A Heavy- and Light-Chain Interface on Arginosuccinate Synthase-like N-terminal Domain-containing Protein

The target was the arginosuccinate synthase-like N-terminal domain-containing protein from Eumetazoa, and the binder was an antibody Fv. Residues are numbered sequentially along each chain shown.

Target sequence: MAEPPCKKPNKDGEPQIVVLAYSGGLDTSCILLWLIEQGYDVIAYTADVGQDDDFEEIRTKALKVGAKKVIHSSEVAQST

Starting design, heavy chain then light chain: VH: QVQLQQPGAELVKPGASVKLSCKASGYTFTNAFMHWVKQRPGHGLEWIGEIFPLFNYINYNEKIQKKATLTADKSSSTAFMQLSSLTSEDSAVYYCAREYVSEGNSVWGAGTTVTVSS VL: DILLTQSPAILSVSPGERVSFSCRASQSVEGYLHWYQQRTNGSPRLLIKYATELHSGIPSRFSGSGSGTDFTLSINSVESEDIANYYCQQTFSSRPTFGSGTKLEIK

All structures, and the direction of every change in binding, were computed and have not been checked by measurement; whether any of these designs binds is unknown.

The first candidate combined heavy-chain N31→H (CDR-H1), heavy-chain E50→D (CDR-H2) and light-chain E30→W (CDR-L1). Scored against the target, the variant showed a large predicted loss in affinity, and the starting design remained the incumbent. There, heavy-chain E50 formed a salt bridge with the target's K69, light-chain E30 formed one with K64, and N31 only grazed I17. The variant's own pose was too uncertain to read. Tryptophan carries no charge to pair with K64, which may have contributed, but the three substitutions were not separated.

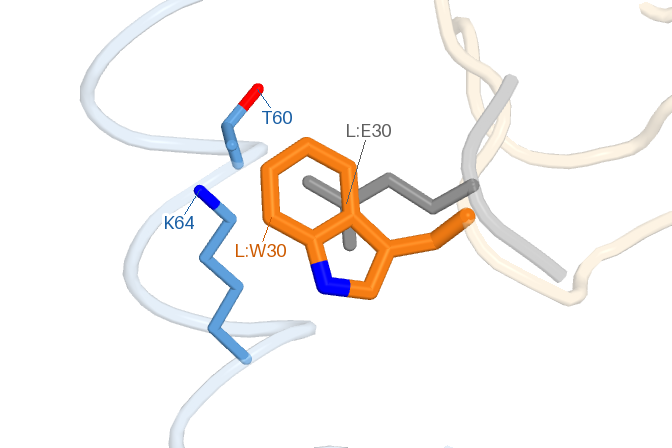
Light-chain E30→W near target T60 and K64, with the old side chain gray, the new one orange and the target blue; the variant is laid onto the earlier design's pose. Each close-up shows one of several predicted models, with close polar atoms joined by dashes; only those that persist from model to model count as bonds in the text.

The next candidate carried heavy-chain T28→I (CDR-H1) and light-chain S93→Y (CDR-L3). What was modelled here appeared to leave binding essentially unaffected, and neither substitution was kept. T28 had made no steady contact; I28 packed against the target's E14. Y93 kept the backbone hydrogen bond to R59 and added packing on E56 and T60. The contacts do not show why these additions brought no predicted gain.

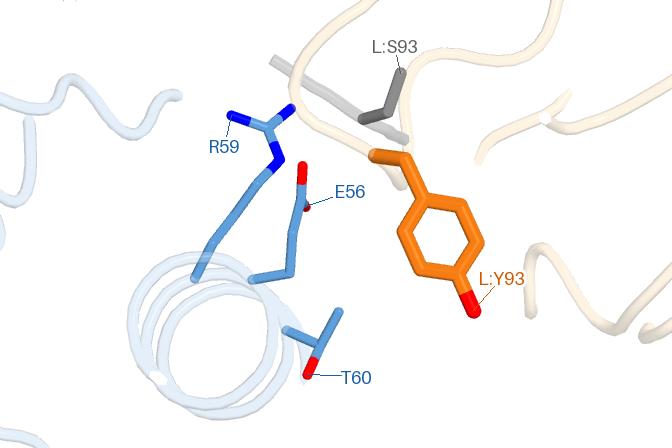
Light-chain S93→Y beside target E56, R59 and T60.

Heavy-chain L54→Y, in CDR-H2, was then tried alone. Judged against the incumbent, it conferred no clear predicted change in binding, and L54 stayed. Neither leucine nor tyrosine held a steady contact with the target here, which fits the flat result. Elsewhere, heavy-chain S102 lost its packing on K68.

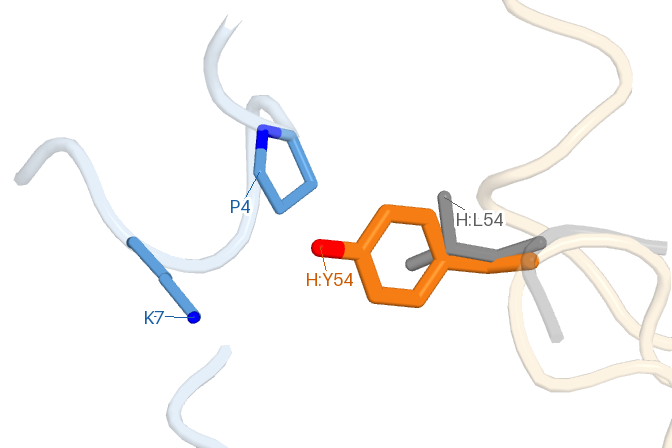
Heavy-chain L54→Y near target P4 and K7, with the old binder laid onto the new pose.

Another candidate joined heavy-chain F33→N (CDR-H1) to heavy-chain S102→R (CDR-H3). Scored against the target, it gave a predicted loss in affinity, and the incumbent was retained. F33 had packed on K69 and I71, and S102 on K68. The new contacts could not be modelled reliably. Arginine at 102 would bring positive charge towards a lysine, a plausible source of repulsion, although the loss of F33 cannot be ruled out as the cause.

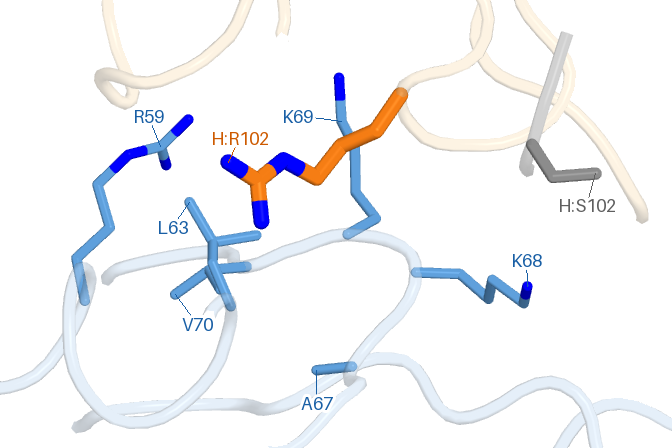
Heavy-chain S102→R near target R59, L63, A67, K68, K69 and V70, laid onto the earlier design's pose.

Heavy-chain F33→K and Y100→K (CDR-H3) were next combined with light-chain F92→G (CDR-L3). The modelled variant appeared to impair binding severely, and none of the three was carried forward. In the incumbent, F33 packed on K69 and I71, Y100 on P15 and I17, and light-chain F92 on T60 and L63. No trustworthy pose emerged for the variant. All three substitutions removed an aromatic ring, and that shared loss may explain the prediction.

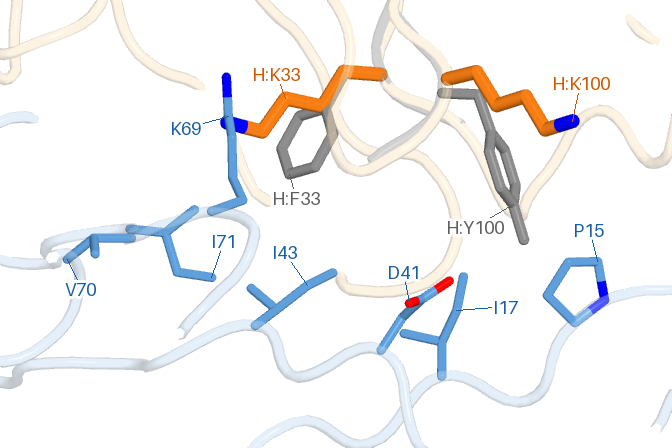
Heavy-chain F33→K and Y100→K near target P15, I17, D41, I43, K69, V70 and I71, laid onto the earlier design's pose.

The following candidate held three heavy-chain substitutions: Y27→W and T28→N in CDR-H1, and E50→Q in CDR-H2. Judged against the incumbent, it conferred diminished predicted binding and was set aside. Y27 and T28 had no steady contact to lose, whereas E50 paired with the target's K69. Glutamine is close to glutamate in size but uncharged, so a lost salt bridge is a reasonable inference. The variant's pose was too unsure to confirm it.

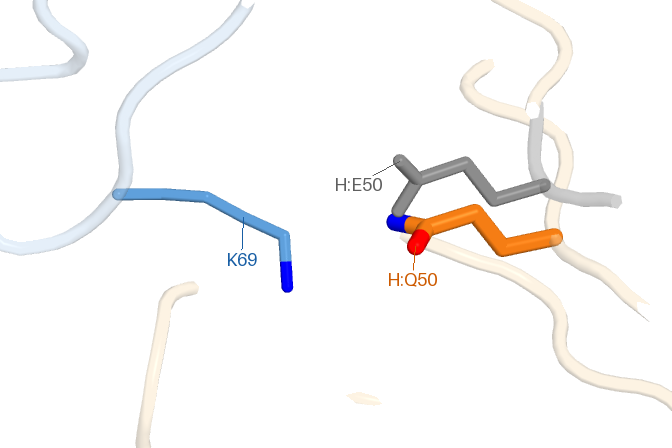
Heavy-chain E50→Q facing target K69.

Heavy-chain Y27→G, Y57→M (CDR-H2) and Y100→I came next. Scored against the target, the trio gave about the same predicted affinity, and the incumbent stood. The binder settled differently on the target. M57 kept its packing on I71 and exchanged V76 for Y45, while I100 lost Y100's contacts with P15 and I17. Heavy-chain V101 also left I17, and light-chain S94 left R59. A new salt bridge between heavy-chain K66 and the target's E75 may have offset these losses.

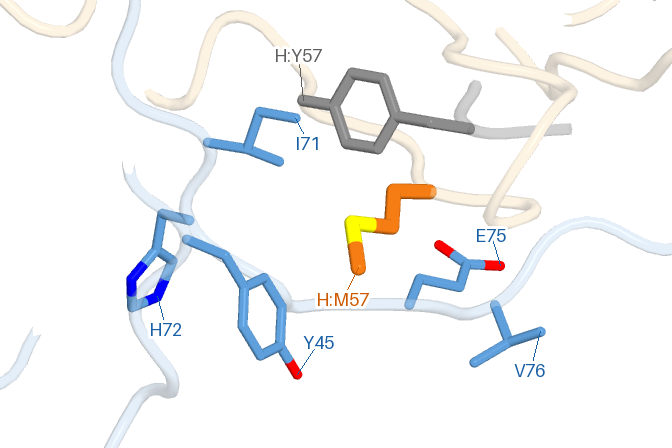
Heavy-chain Y57→M near target Y45, I71, H72, E75 and V76.

The next candidate brought back heavy-chain L54→Y, now with heavy-chain S102→A and light-chain Y32→F (CDR-L1). The modelled combination appeared to enhance binding, and all three substitutions entered the incumbent. Y54 still made no steady contact, and A102 kept the packing on K68. F32 gave up the side-chain hydrogen bond to the backbone of L63 but still packed on that residue, while light-chain Y50 gained packing on K68. L54→Y had been neutral alone, so the gain may lie with the other two or with the combination.

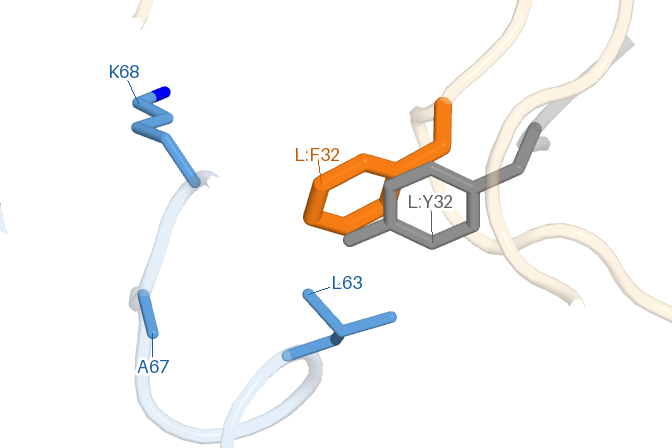
Light-chain Y32→F near target L63, A67 and K68.

Heavy-chain T28→S was then combined with light-chain T91→A (CDR-L3) and S93→N. Judged against the new incumbent, the set conferred far weaker predicted binding and was dropped. T28 had by now formed a hydrogen bond to the target's D12, and light-chain T91 and S93 each made a backbone hydrogen bond to R59. The replacement pose was not dependable. These are modest changes in side chain, and the contacts do not explain so large a loss.

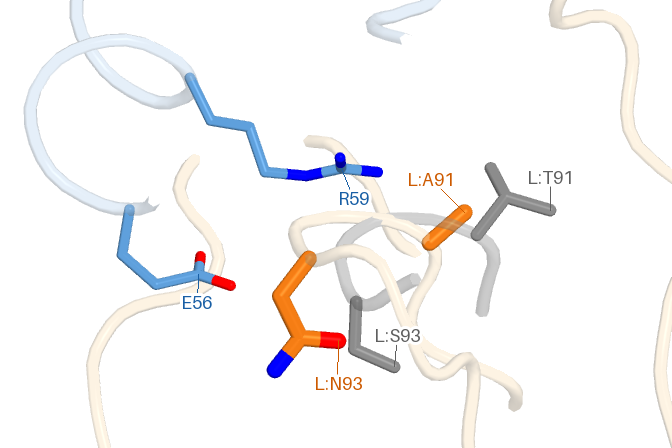
Light-chain S93→N and T91→A near target E56 and R59.

Heavy-chain F55→V, in CDR-H2, was tested alone. Scored against the target, it produced about the same predicted affinity, and F55 was retained. Phenylalanine had packed on V19 and I71; the smaller valine only brushed I71. The lost contact evidently carried little weight in this prediction.

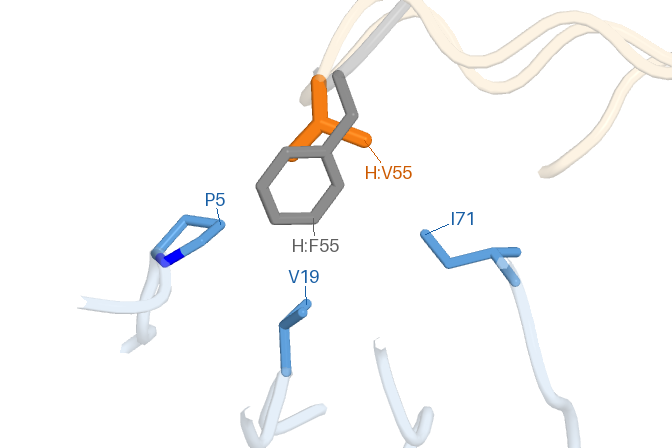
Heavy-chain F55→V near target P5, V19 and I71.

Heavy-chain V101→P (CDR-H3) and light-chain S94→T (CDR-L3) were paired next. The modelled pair appeared to enhance binding, and both joined the incumbent. V101 had packed on I17, D41 and I43; P101 packed on D41, I43, K68 and K69. T94 exchanged S94's hydrogen bond to E56 for packing on the target's F55, and kept R59. Heavy-chain T28 now bonded to E14. Proline's rigidity may have helped to hold the loop, but the two substitutions were not tested separately.

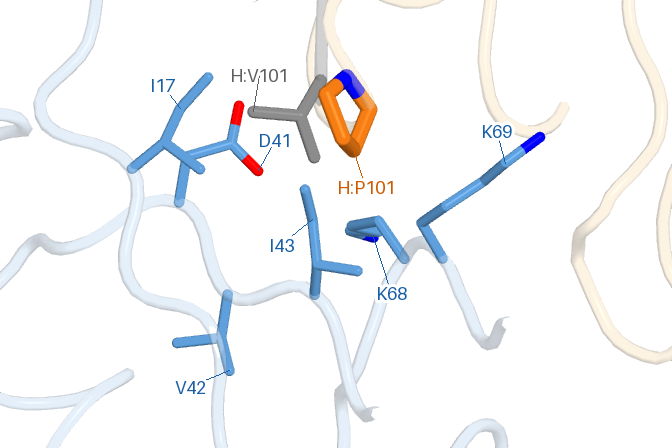
Heavy-chain V101→P near target I17, D41, V42, I43, K68 and K69.

The next candidate comprised heavy-chain F52→L (CDR-H2), heavy-chain P101→M and light-chain T94→I. Judged against the incumbent, it conferred much poorer predicted binding, and none was kept. L52 lost F52's packing on I43. M101 gained I17 but lost K69, and I94 kept T94's contacts with the target's F55 and R59. Heavy-chain F33 also lost I43, and Y100 lost E14. Leucine's smaller, non-aromatic side chain may have left a gap, though no single substitution can be blamed.

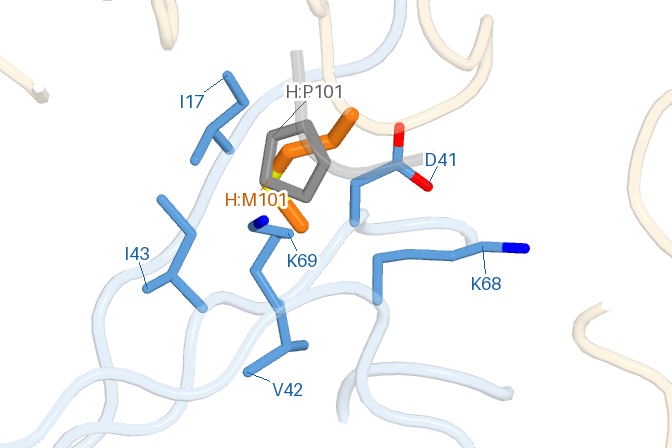
Heavy-chain P101→M near target I17, D41, V42, I43, K68 and K69.

Heavy-chain F33→D was then combined with heavy-chain N59→K (CDR-H2) and light-chain F92→Y. Scored against the target, the group showed a predicted loss in affinity, and the incumbent was unchanged. D33 formed a salt bridge with K69 but lost F33's packing on I43 and I71, while heavy-chain E99 lost its own salt bridge with K69. K59 still only skimmed E75, and Y92 kept the backbone bond to R59 without the packing on L63. The binder also shifted. The new charge may merely have replaced E99's while sacrificing hydrophobic contact.

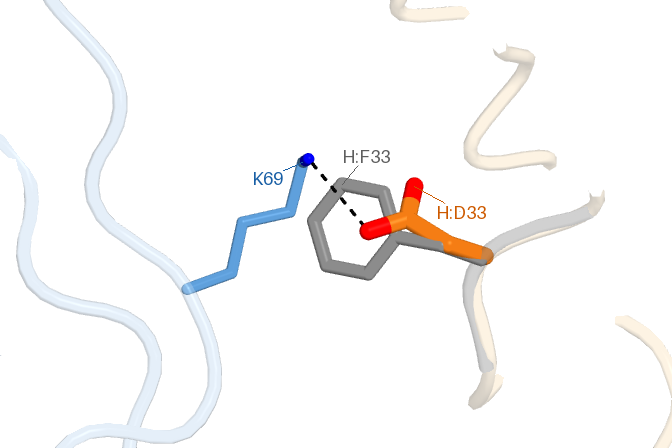
Heavy-chain F33→D facing target K69, with the old binder laid onto the new pose.

Heavy-chain F55→V returned, alone again but on the updated background. This time the modelled substitution appeared to enhance binding, and V55 entered the incumbent. Valine itself made only slight contact with I71, V76 and A77. Around it, however, heavy-chain Y54 gained packing on I17 and V19, and N31 on I17, while Y100 lost I17 and P101 lost I43. The smaller side chain may have made room for its neighbours, an effect not seen in the earlier background.

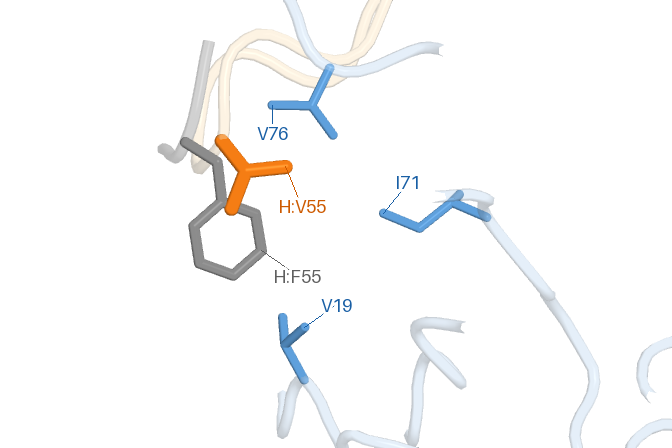
Heavy-chain F55→V near target V19, I71 and V76.

Heavy-chain Y100→W and A102→R were next joined by light-chain T91→W. Judged against the incumbent, they conferred far weaker predicted binding and were rejected. W100 kept Y100's packing on E14 and P15, and W91 exchanged a slight touch on R59 for one on K69. R102 packed on L63 and K68 but lay close to R59, which has the same charge. Repulsion there is a likely contributor, and light-chain F32 and Y50 both lost K68.

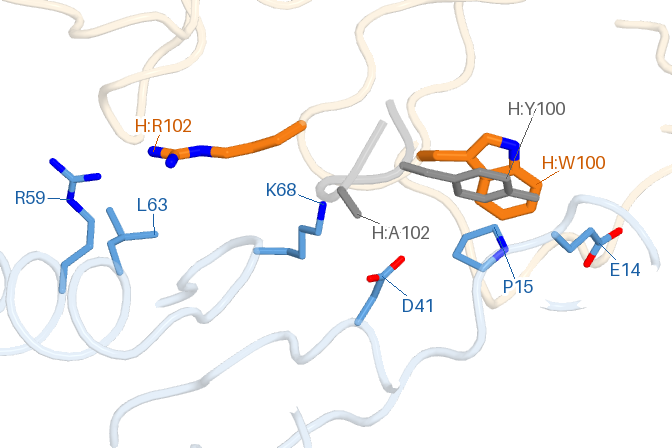
Heavy-chain Y100→W and A102→R near target E14, P15, D41, R59, L63 and K68.

Light-chain F32→L, in CDR-L1, was tried alone. Scored against the target, it gave about the same predicted affinity, and F32 stayed. Leucine kept the packing on L63 but lost K68, and light-chain E30 lost its salt bridge with K64. The contacts do not explain why these losses carried no clear predicted cost.

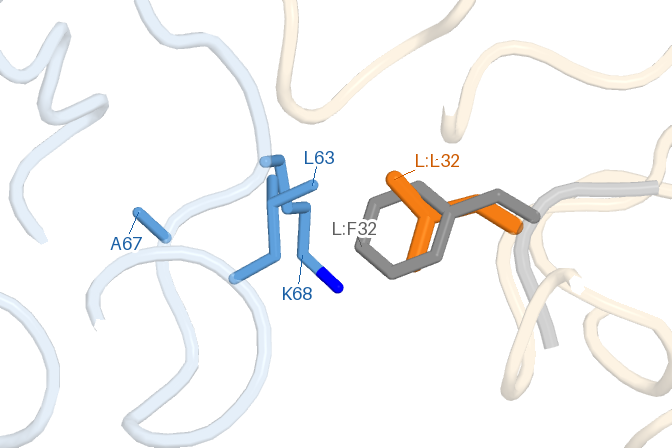
Light-chain F32→L near target L63, A67 and K68.

The overall best was therefore the candidate that introduced V55. It carried heavy-chain L54→Y, F55→V, V101→P and S102→A, with light-chain Y32→F and S94→T, and was predicted to bind far better than the starting design, with moderate confidence in its interface.

Final design, heavy chain then light chain: VH: QVQLQQPGAELVKPGASVKLSCKASGYTFTNAFMHWVKQRPGHGLEWIGEIFPYVNYINYNEKIQKKATLTADKSSSTAFMQLSSLTSEDSAVYYCAREYPAEGNSVWGAGTTVTVSS VL: DILLTQSPAILSVSPGERVSFSCRASQSVEGFLHWYQQRTNGSPRLLIKYATELHSGIPSRFSGSGSGTDFTLSINSVESEDIANYYCQQTFSTRPTFGSGTKLEIK

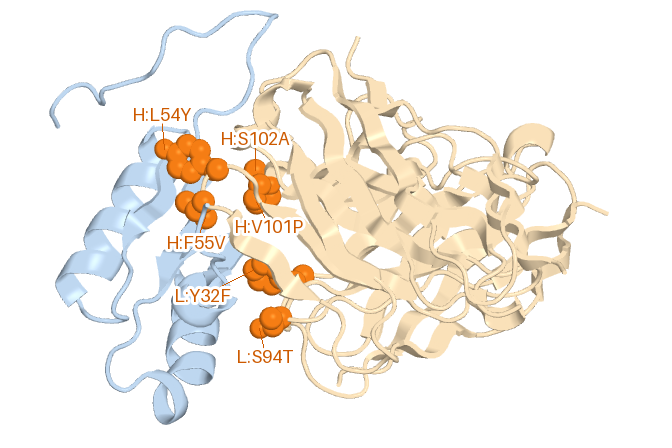
The whole final complex, with the target pale blue, the binder pale orange and the side chains that differ from the start shown as orange spheres.

The predictions favor a binder that sets acidic and aromatic side chains against a target surface mixing lysines with hydrophobic strand residues. Heavy-chain E50 and E99 pair with K69, and light-chain E30 with K64. Both sets that altered E50 lost, though always alongside other changes; E99 was never varied. Heavy-chain F33 and F52 cover I43, with F33 also reaching I71 and F52 reaching I17. Every set that replaced either lost, so keeping these rings is the cautious choice.

At heavy-chain 55, small valine was neutral in one background and favorable in another, where Y54 reached I17 and V19. Proline at 101 and alanine at 102 came in with winning sets, while arginine at 102 appeared in two losing ones; a small, uncharged residue seems the safer choice there. Heavy-chain Y100 is less clear, since isoleucine came in a neutral set but lysine and tryptophan in losing ones.

On the light chain, position 32 needs a hydrophobic side chain against L63, and leucine did about as well as phenylalanine. F92 packs on L63, and both sets that changed it lost. The backbone of S93 bonds to R59, and tyrosine was tolerated there. Above all, the predictions advise against adding positive charge close to K68, K69 or R59, and against giving up hydrophobic packing for a salt bridge that the binder already has.